# Recognition of RraB by a designed minibinder

RraB is a protein of Gammaproteobacteria that inhibits ribonuclease E. Its site in this study combined a β-strand available for backbone pairing, a neighbouring helix and several loops.

Target sequence: MNIRTFLLGLIIANSYAYGADMRDILGKKITLDSLNEMFQNIKNETSWNISGPMLWGYFFTHHEPQKLEQAAEVLIKQGYKYVDIYLSDKDDPNEPDIYWLHVEKVEIHSPKTLDKRNDELYIFANKYALDSYDGMDVGPVKQ

Starting binder, 80 residues: GEGRYVFRYLPLEIGDARYEVKIGYPRDDDRDNEITVRATREGSDEVIVVTVFPPPSQLRRFDSRALEAAIRRALEAALA

Co-folded model of the target and the binder:
């Protein structure tokens, strides 16, 4: 157990006791308001039934692909489907390498349930010391 | 086949200011390449809206750094 992981555990416990915003502690960036806007945009821009079963993709980053392989195995046991681990494209060769993990799951979401899922994934990324949980995509269920 | 809708949060530093950029766009072969981006300067309620027209190669993956660079350049131009 490294010092950062230990201290984060203490901060999370104290946050519940004192009502601090977990978003600041976990580096949460995607807000419920943003998800409300996203659902509205999807309703306006597609014919999808966004409130029904959809294929949701979830994306993590890390600088070491082996850490993402380990995280993927945990997520598979939690019912996610592995899609890919891939190196991010670079325009500037001097930029550091960033790897992405893509997992997906057929789920029914509202903005509120997706916000809760995102909280779980921010916590997951922090627990396994990944560089980030960095967003989602959605599309119709594939046959 | 069928399209995807991508949602990301992208922190950017432009000049001395830090911006929080929310990106939502469809990702498929059938859409036009127009992406509208909403950016908020840290500490401000004002939303800056810019539009970019990335080539399809920048949209095939969730993570396109070339798309992020295009968004930065569009925001820089809008702020000039």
């Amino acid at each position: 157990m490294n010092i950062r992981t230990f201290l984060l555990g203490l901060i999370i416990a104290n946050s519940y006791a004192y009502g601090a915003d977990m978003r600041d502690i976990l580096g949460k960036k995607i807000t419920l308001d943003s998800l409300n806007e996203m659902f509205q945009n999807i309703k306006n821009e597609t014919s999808w039934n966004i409130s029904g079963p959809m294929l949701w993709g979830y994306f993590f980053t890390h600088h070491e692909p082996q850490k993402l392989e380990q995280a993927a195995e945990v997520l598979i046991k939690q019912g996610y489907k592995y899609v890919d681990i891939y190196l991010s494209d670079k325009d500037d060769p001097n930029e550091p390498d960033i790897y992405w993990l893509h997992v997906e799951k057929v789920e029914i979401h509202s903005p509120k349930t997706l916000d809760k899922r995102n909280d779980e994934l921010y916590i997951f990324a922090n627990k396994y010391a990944l560089d980030s949980y960095d967003g989602m995509d959605v599309g119709p269920v594939k046959q | 086949g069928e399209g995807r809708y991508v949602f990301r949060y992208l922190p950017l530093e432009i000049g001395d200011a830090r911006y929080e950029v929310k990106i939502g766009y469809p990702r498929d072969d059938d859409r036009d390449n127009e992406i509208t981006v909403r950016a908020t300067r840290e500490g401000s309620d004002e939303v800056i809206v810019v539009t970019v027209f990335p080539p399809p190669s920048q949209l095939r993956r969730f993570d396109s750094r070339a798309l992020e660079a295009a968004i930065r350049r569009a925001l820089e131009a809008a702020l000039a």

The binder's first strand paired with the target strand running from D134 to G139. Nearby, target M38, I42 and W48 offered one nonpolar surface, and target F59 and W100 another.

All structures and outcomes here were computed predictions, and no binding was measured. Each mutant was made from and compared with the best design so far, called the template.

## R8K/R27S

Binder R8, in the first strand, formed a salt bridge with target D134, and R27, in the second, formed one with target D137. Replacing both did not appreciably change predicted binding, so the template was kept.

K8 retained the bridge and hydrogen-bonded to the D134 backbone, while S27 made no steady contact. Binder K22 gained a bridge to target E37, so the R27 bridge may have been either dispensable or compensated.

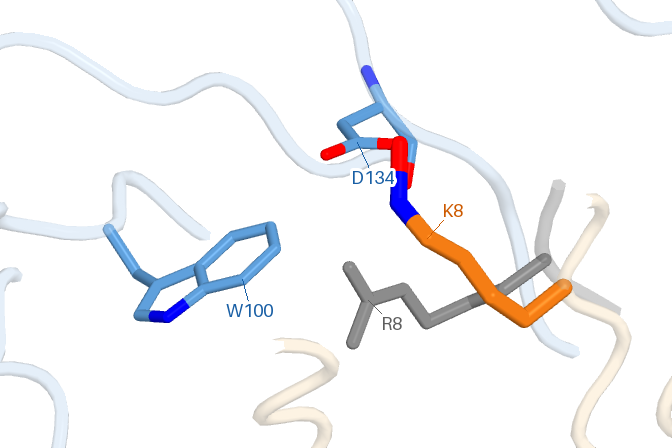
R8K beside target W100 and D134, with the old side chain gray, the new one orange and target residues blue. Throughout, dashed lines are the polar contacts of just the one model drawn; the text goes by what most predictions agree on, which may be fewer bonds.

## G24M

Binder G24, in the second strand, had no lasting contact with the target. Under G24M, the interface was predicted to become stronger, and this mutant became the template.

M24 lay against E37 and M38 of the target helix. Binder Y5 and F7 also reached target N41 and L35, respectively, although binder R8 lost its salt bridge. The flexible, nonpolar methionine probably filled space that glycine had left empty.

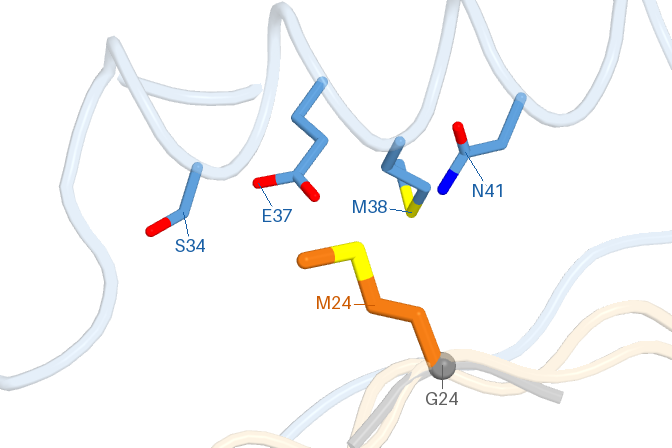
G24M with target S34, E37, M38 and N41.

## F7M

Binder F7, in the first strand, touched target I30, S34, L35, M38 and M136, and paired with the M136 backbone. F7M was binding-neutral in the prediction and was not retained.

M7 preserved all these contacts except that with L35. Methionine apparently covered enough of the surface to make an aromatic ring unnecessary.

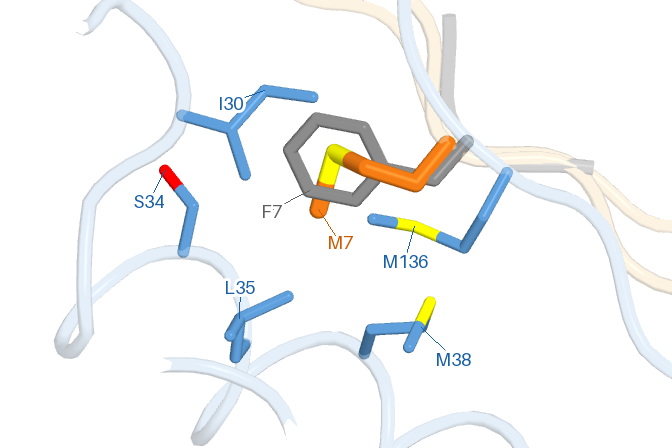
F7M among target I30, S34, L35, M38 and M136.

## Y9T/R73A

Binder Y9, in the first strand, rested on target K29 and paired with the target's D134 backbone; R73, in the second helix, had no steady target contact. The result was improved predicted binding, and both mutations were carried forward.

T9 kept the tyrosine's contacts, reached target I30 and added a hydrogen bond to the D134 backbone. Binder K22 shifted its hydrogen bond from target S34 to the K29 backbone. Threonine suits strands and holds a hydroxyl near the main chain, a plausible explanation, though its effect was not separated from that of R73A.

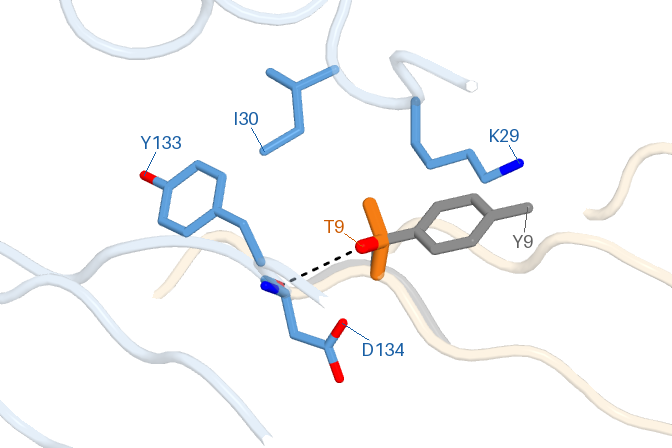
Y9T near target K29, I30, Y133 and D134.

## R4Y

Binder R4, in the first strand, lay along target D137, V138 and G139, forming a salt bridge with D137 and a hydrogen bond to the target's L55 backbone. When R4Y was introduced, the modelled complex was far weaker, and the template stood.

Y4 kept the packing but neither polar interaction. Binder T9, K22 and R65 also lost hydrogen bonds to the target backbone. Arginine's charged, hydrogen-donating tip probably anchored the strand in a way tyrosine could not.

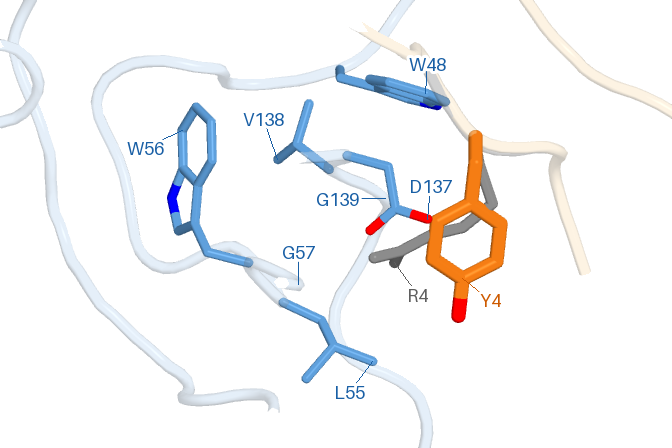
R4Y with target residues including L55, D137, V138 and G139.

## E2S/R65M

Binder E2, in a loop, touched target P140. R65, in the second helix, contacted target D89, hydrogen-bonded to its backbone and formed a salt bridge with target E95. The model suggested that the pair left affinity about where it was, and neither was adopted.

S2 had no stable contact, while M65 leaned on target D89 and K90. The lost polar interactions may have been worth little, as is common where water competes for them, or the new packing may have offset them.

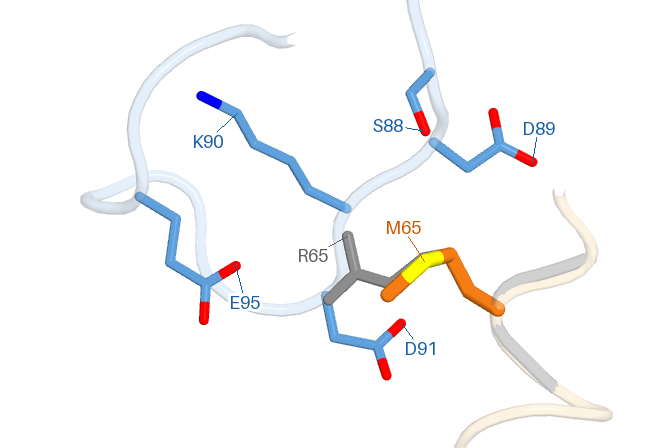
R65M beside target S88, D89, K90, D91 and E95.

## F7Q

Binder F7 still sat among target I30, S34, L35, M38 and M136. As for F7Q, it made no clear difference to predicted binding, and phenylalanine stayed.

Q7 lost L35 and M38 but kept the backbone pairing with M136 and hydrogen-bonded to the S34 backbone. That bond may have repaid the reduced nonpolar contact. As with methionine, the ring appeared replaceable.

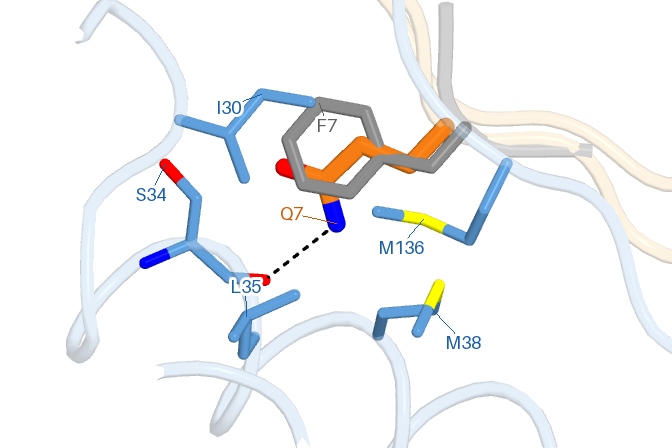
F7Q among target I30, S34, L35, M38 and M136.

## R61F/F62W

In a binder loop, R61 touched target Y86, and F62 nestled against target F59, W100, G135 and M136. Under R61F/F62W, the predicted interface became weaker, and the mutant was set aside.

F61 made no steady contact, and W62 reached only the partners phenylalanine already had. Binder D63 gained packing against target S88, while binder R4 lost packing against target D137. The added aromatic bulk seemingly did not repay the lost contacts, although neither mutation was tested alone.

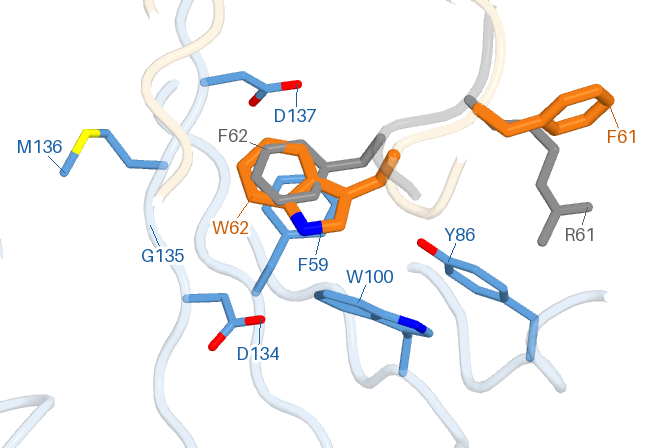
R61F/F62W with target residues including F59, Y86, W100 and M136.

## G3P/L12I

Binder G3, in the loop before the first strand, only grazed target W48, V138, G139 and P140; L12, within that strand, had no steady target contact. G3P/L12I was a predicted gain for binding and became the template.

P3 settled against W48, while I12 remained out of contact. Proline rings pack well on tryptophan and restrict backbone motion, either of which could have helped. An indirect contribution from strand-favoring isoleucine could not be excluded.

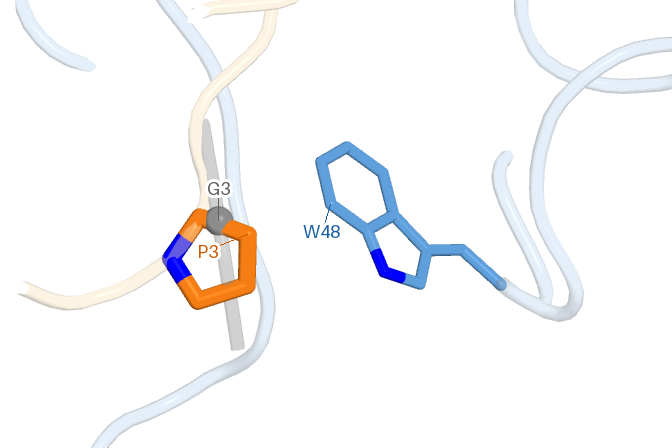
G3P beside target W48.

## Y5I/E20Y

Binder Y5, in the first strand, contacted target M38, I42 and W48, hydrogen-bonded to N41 and paired with the V138 backbone. Binder E20, in the second strand, touched target K29. The outcome was much poorer predicted binding, and both mutations were discarded.

I5 lost M38 and N41, and Y20 left K29. Binder T9 lost its hydrogen bonds to target D134, although binder R8 regained its salt bridge there. Isoleucine lacks tyrosine's reach and hydroxyl, which probably mattered, but removing a negative charge near K29 may also have contributed.

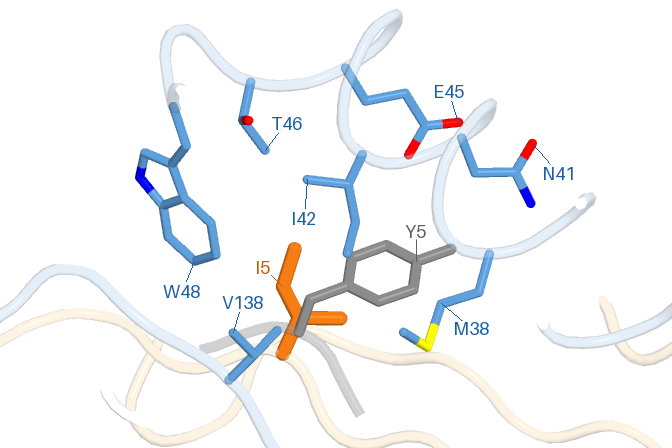
Y5I with target residues including M38, N41, I42, W48 and V138.

## P26L

Binder P26, in the second strand, merely brushed target E45. When P26L was introduced, the complex was predicted to be about as tight as before, and proline remained.

L26 reached target T46 and W48. These added contacts did not explain the absence of a gain.

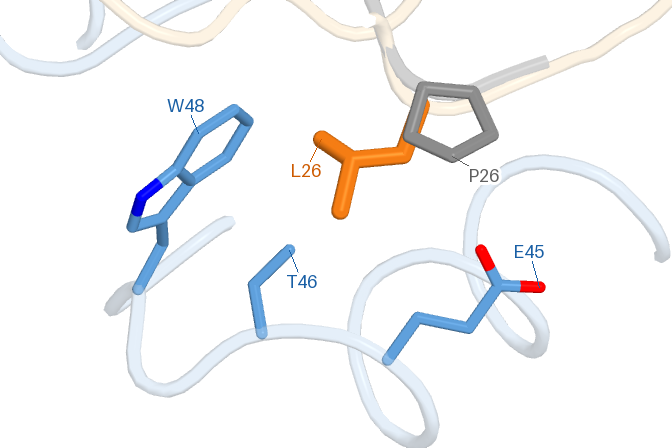
P26L near target E45, T46 and W48.

## Y5K

Binder Y5 covered target M38, I42 and W48 while bonding to N41. The model suggested that Y5K left affinity far lower than before, so tyrosine was retained.

The mutant could not be placed reliably on the target, leaving its contacts unknown. A likely reason was the cost of exchanging a broad ring for a charge on a nonpolar surface.

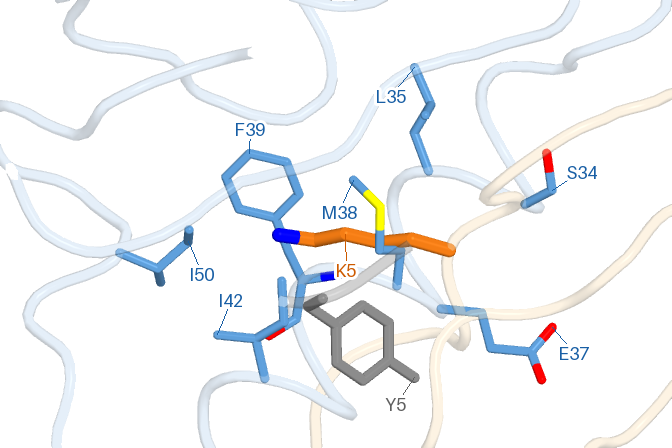
Y5K laid onto the template's pose, with target residues including L35, M38, F39 and I42.

## D30E/T40V

Neither binder D30, in a loop, nor T40, in the third strand, made steady contact with the target. Mutating them did not noticeably alter predicted binding, and the template was unchanged.

E30 and V40 likewise found no partners, consistent with mild changes away from the interface.

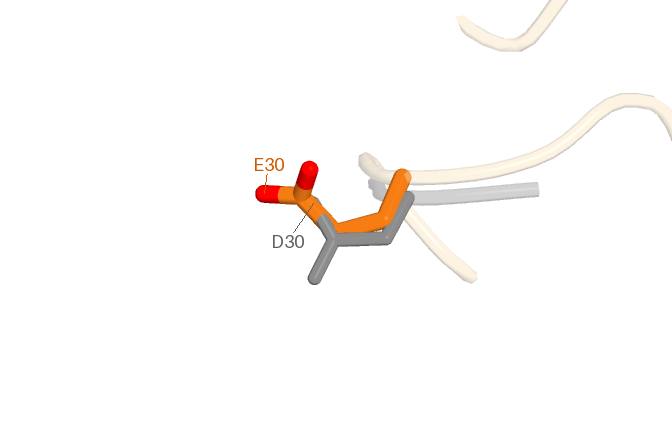
D30E, with no target residue near enough to be drawn.

## T9V/R61E

Binder T9 touched target K29 and I30 and bonded to the D134 backbone, while binder R61 rested on target Y86. Under T9V/R61E, the computed interface became weaker, and the pair was dropped.

V9 kept only K29, and E61 brought a negative charge close to target D89. A new hydrogen bond from binder D63 to target W100 apparently did not compensate. Valine resembles threonine but has no hydroxyl, so lost hydrogen bonding, charge repulsion or both could have been responsible.

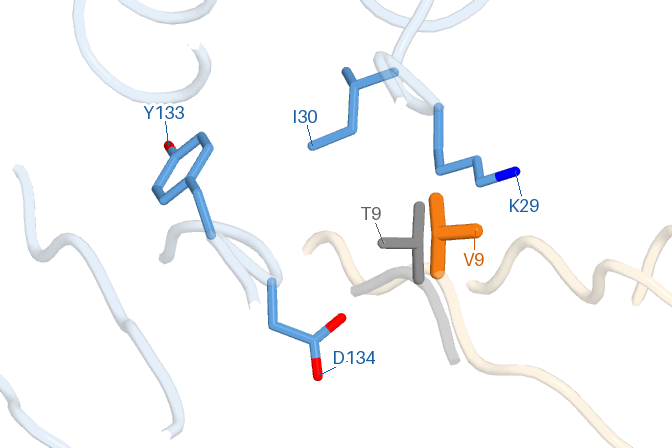
T9V near target K29, I30, Y133 and D134.

## T9Y/E20V

Binder T9 and E20 both touched target K29, with T9 also holding the target's D134 backbone. T9Y/E20V was a large predicted loss for binding and was not carried forward.

Y9 contacted target K29 and I30 and hydrogen-bonded to S34, but no longer bonded to D134. V20 still touched K29, while binder K22 traded its bond to the K29 backbone for a salt bridge with target E37. Loosened strand pairing was a plausible cause, but tyrosine had paired with D134 in an earlier template, so E20V may have shared responsibility.

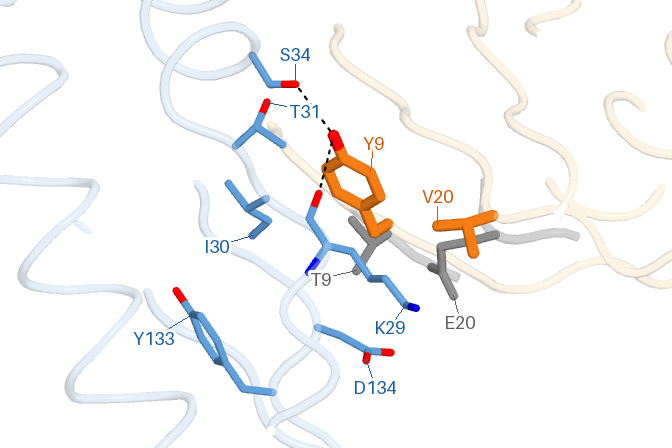
T9Y/E20V with target residues including K29, I30, S34 and D134.

## R4N/F7R

Binder R4 held target D137 and the L55 backbone, and binder F7 occupied the largely nonpolar patch around target I30, M38 and M136. The verdict was much poorer predicted binding, and the template was kept.

No dependable bound arrangement emerged. Asparagine was probably too short, besides being uncharged, to replace R4, and R7 would have brought charge to a patch that had tolerated neutral replacements. The two effects could not be separated.

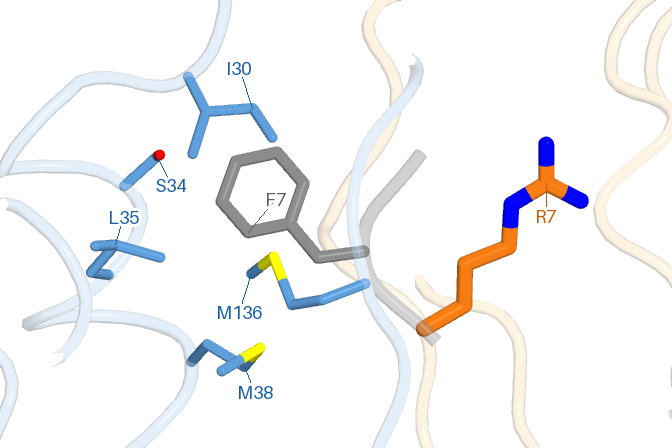
F7R with target I30, S34, L35, M38 and M136.

## The resulting design

The best design combined G24M, Y9T/R73A and G3P/L12I. It was predicted to bind far better than the starting binder, with a confidently modelled interface.

Final sequence: GEPRYVFRTLPIEIGDARYEVKIMYPRDDDRDNEITVRATREGSDEVIVVTVFPPPSQLRRFDSRALEAAIRAALEAALA

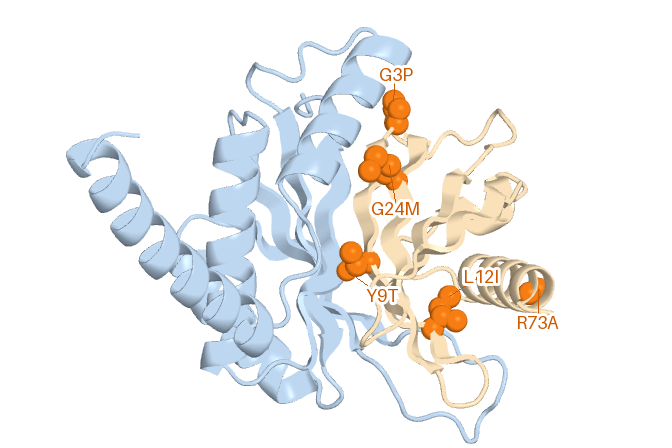
The final complex, with the target pale blue, the binder pale orange and side chains that differ from the start as orange spheres.

## What RraB asked of a binder

The predictions favored a binder strand paired with the backbone of target D134, M136 and V138. Along it they preferred arginine at position 4, reaching target D137 and L55; tyrosine at 5, covering target M38, I42 and W48; and a small hydroxyl-bearing residue at 9, although that position was only ever changed alongside another. Binder position 7 accepted phenylalanine, methionine or glutamine, all sizeable and neutral.

Around this strand, the predictions favored methionine at binder position 24 against the target helix. Paired mutations gave more tentative support to proline at 3, glutamate at 20, arginine at 61 and phenylalanine at 62, whereas the salt bridges of binder R27 and R65 appeared replaceable. The changes to avoid, by these predictions, were removing the arginine at 4, placing a charge at 5 and, less certainly, shortening that side chain, disturbing the hydrogen bonds to target D134 or setting an acidic residue beside target D89.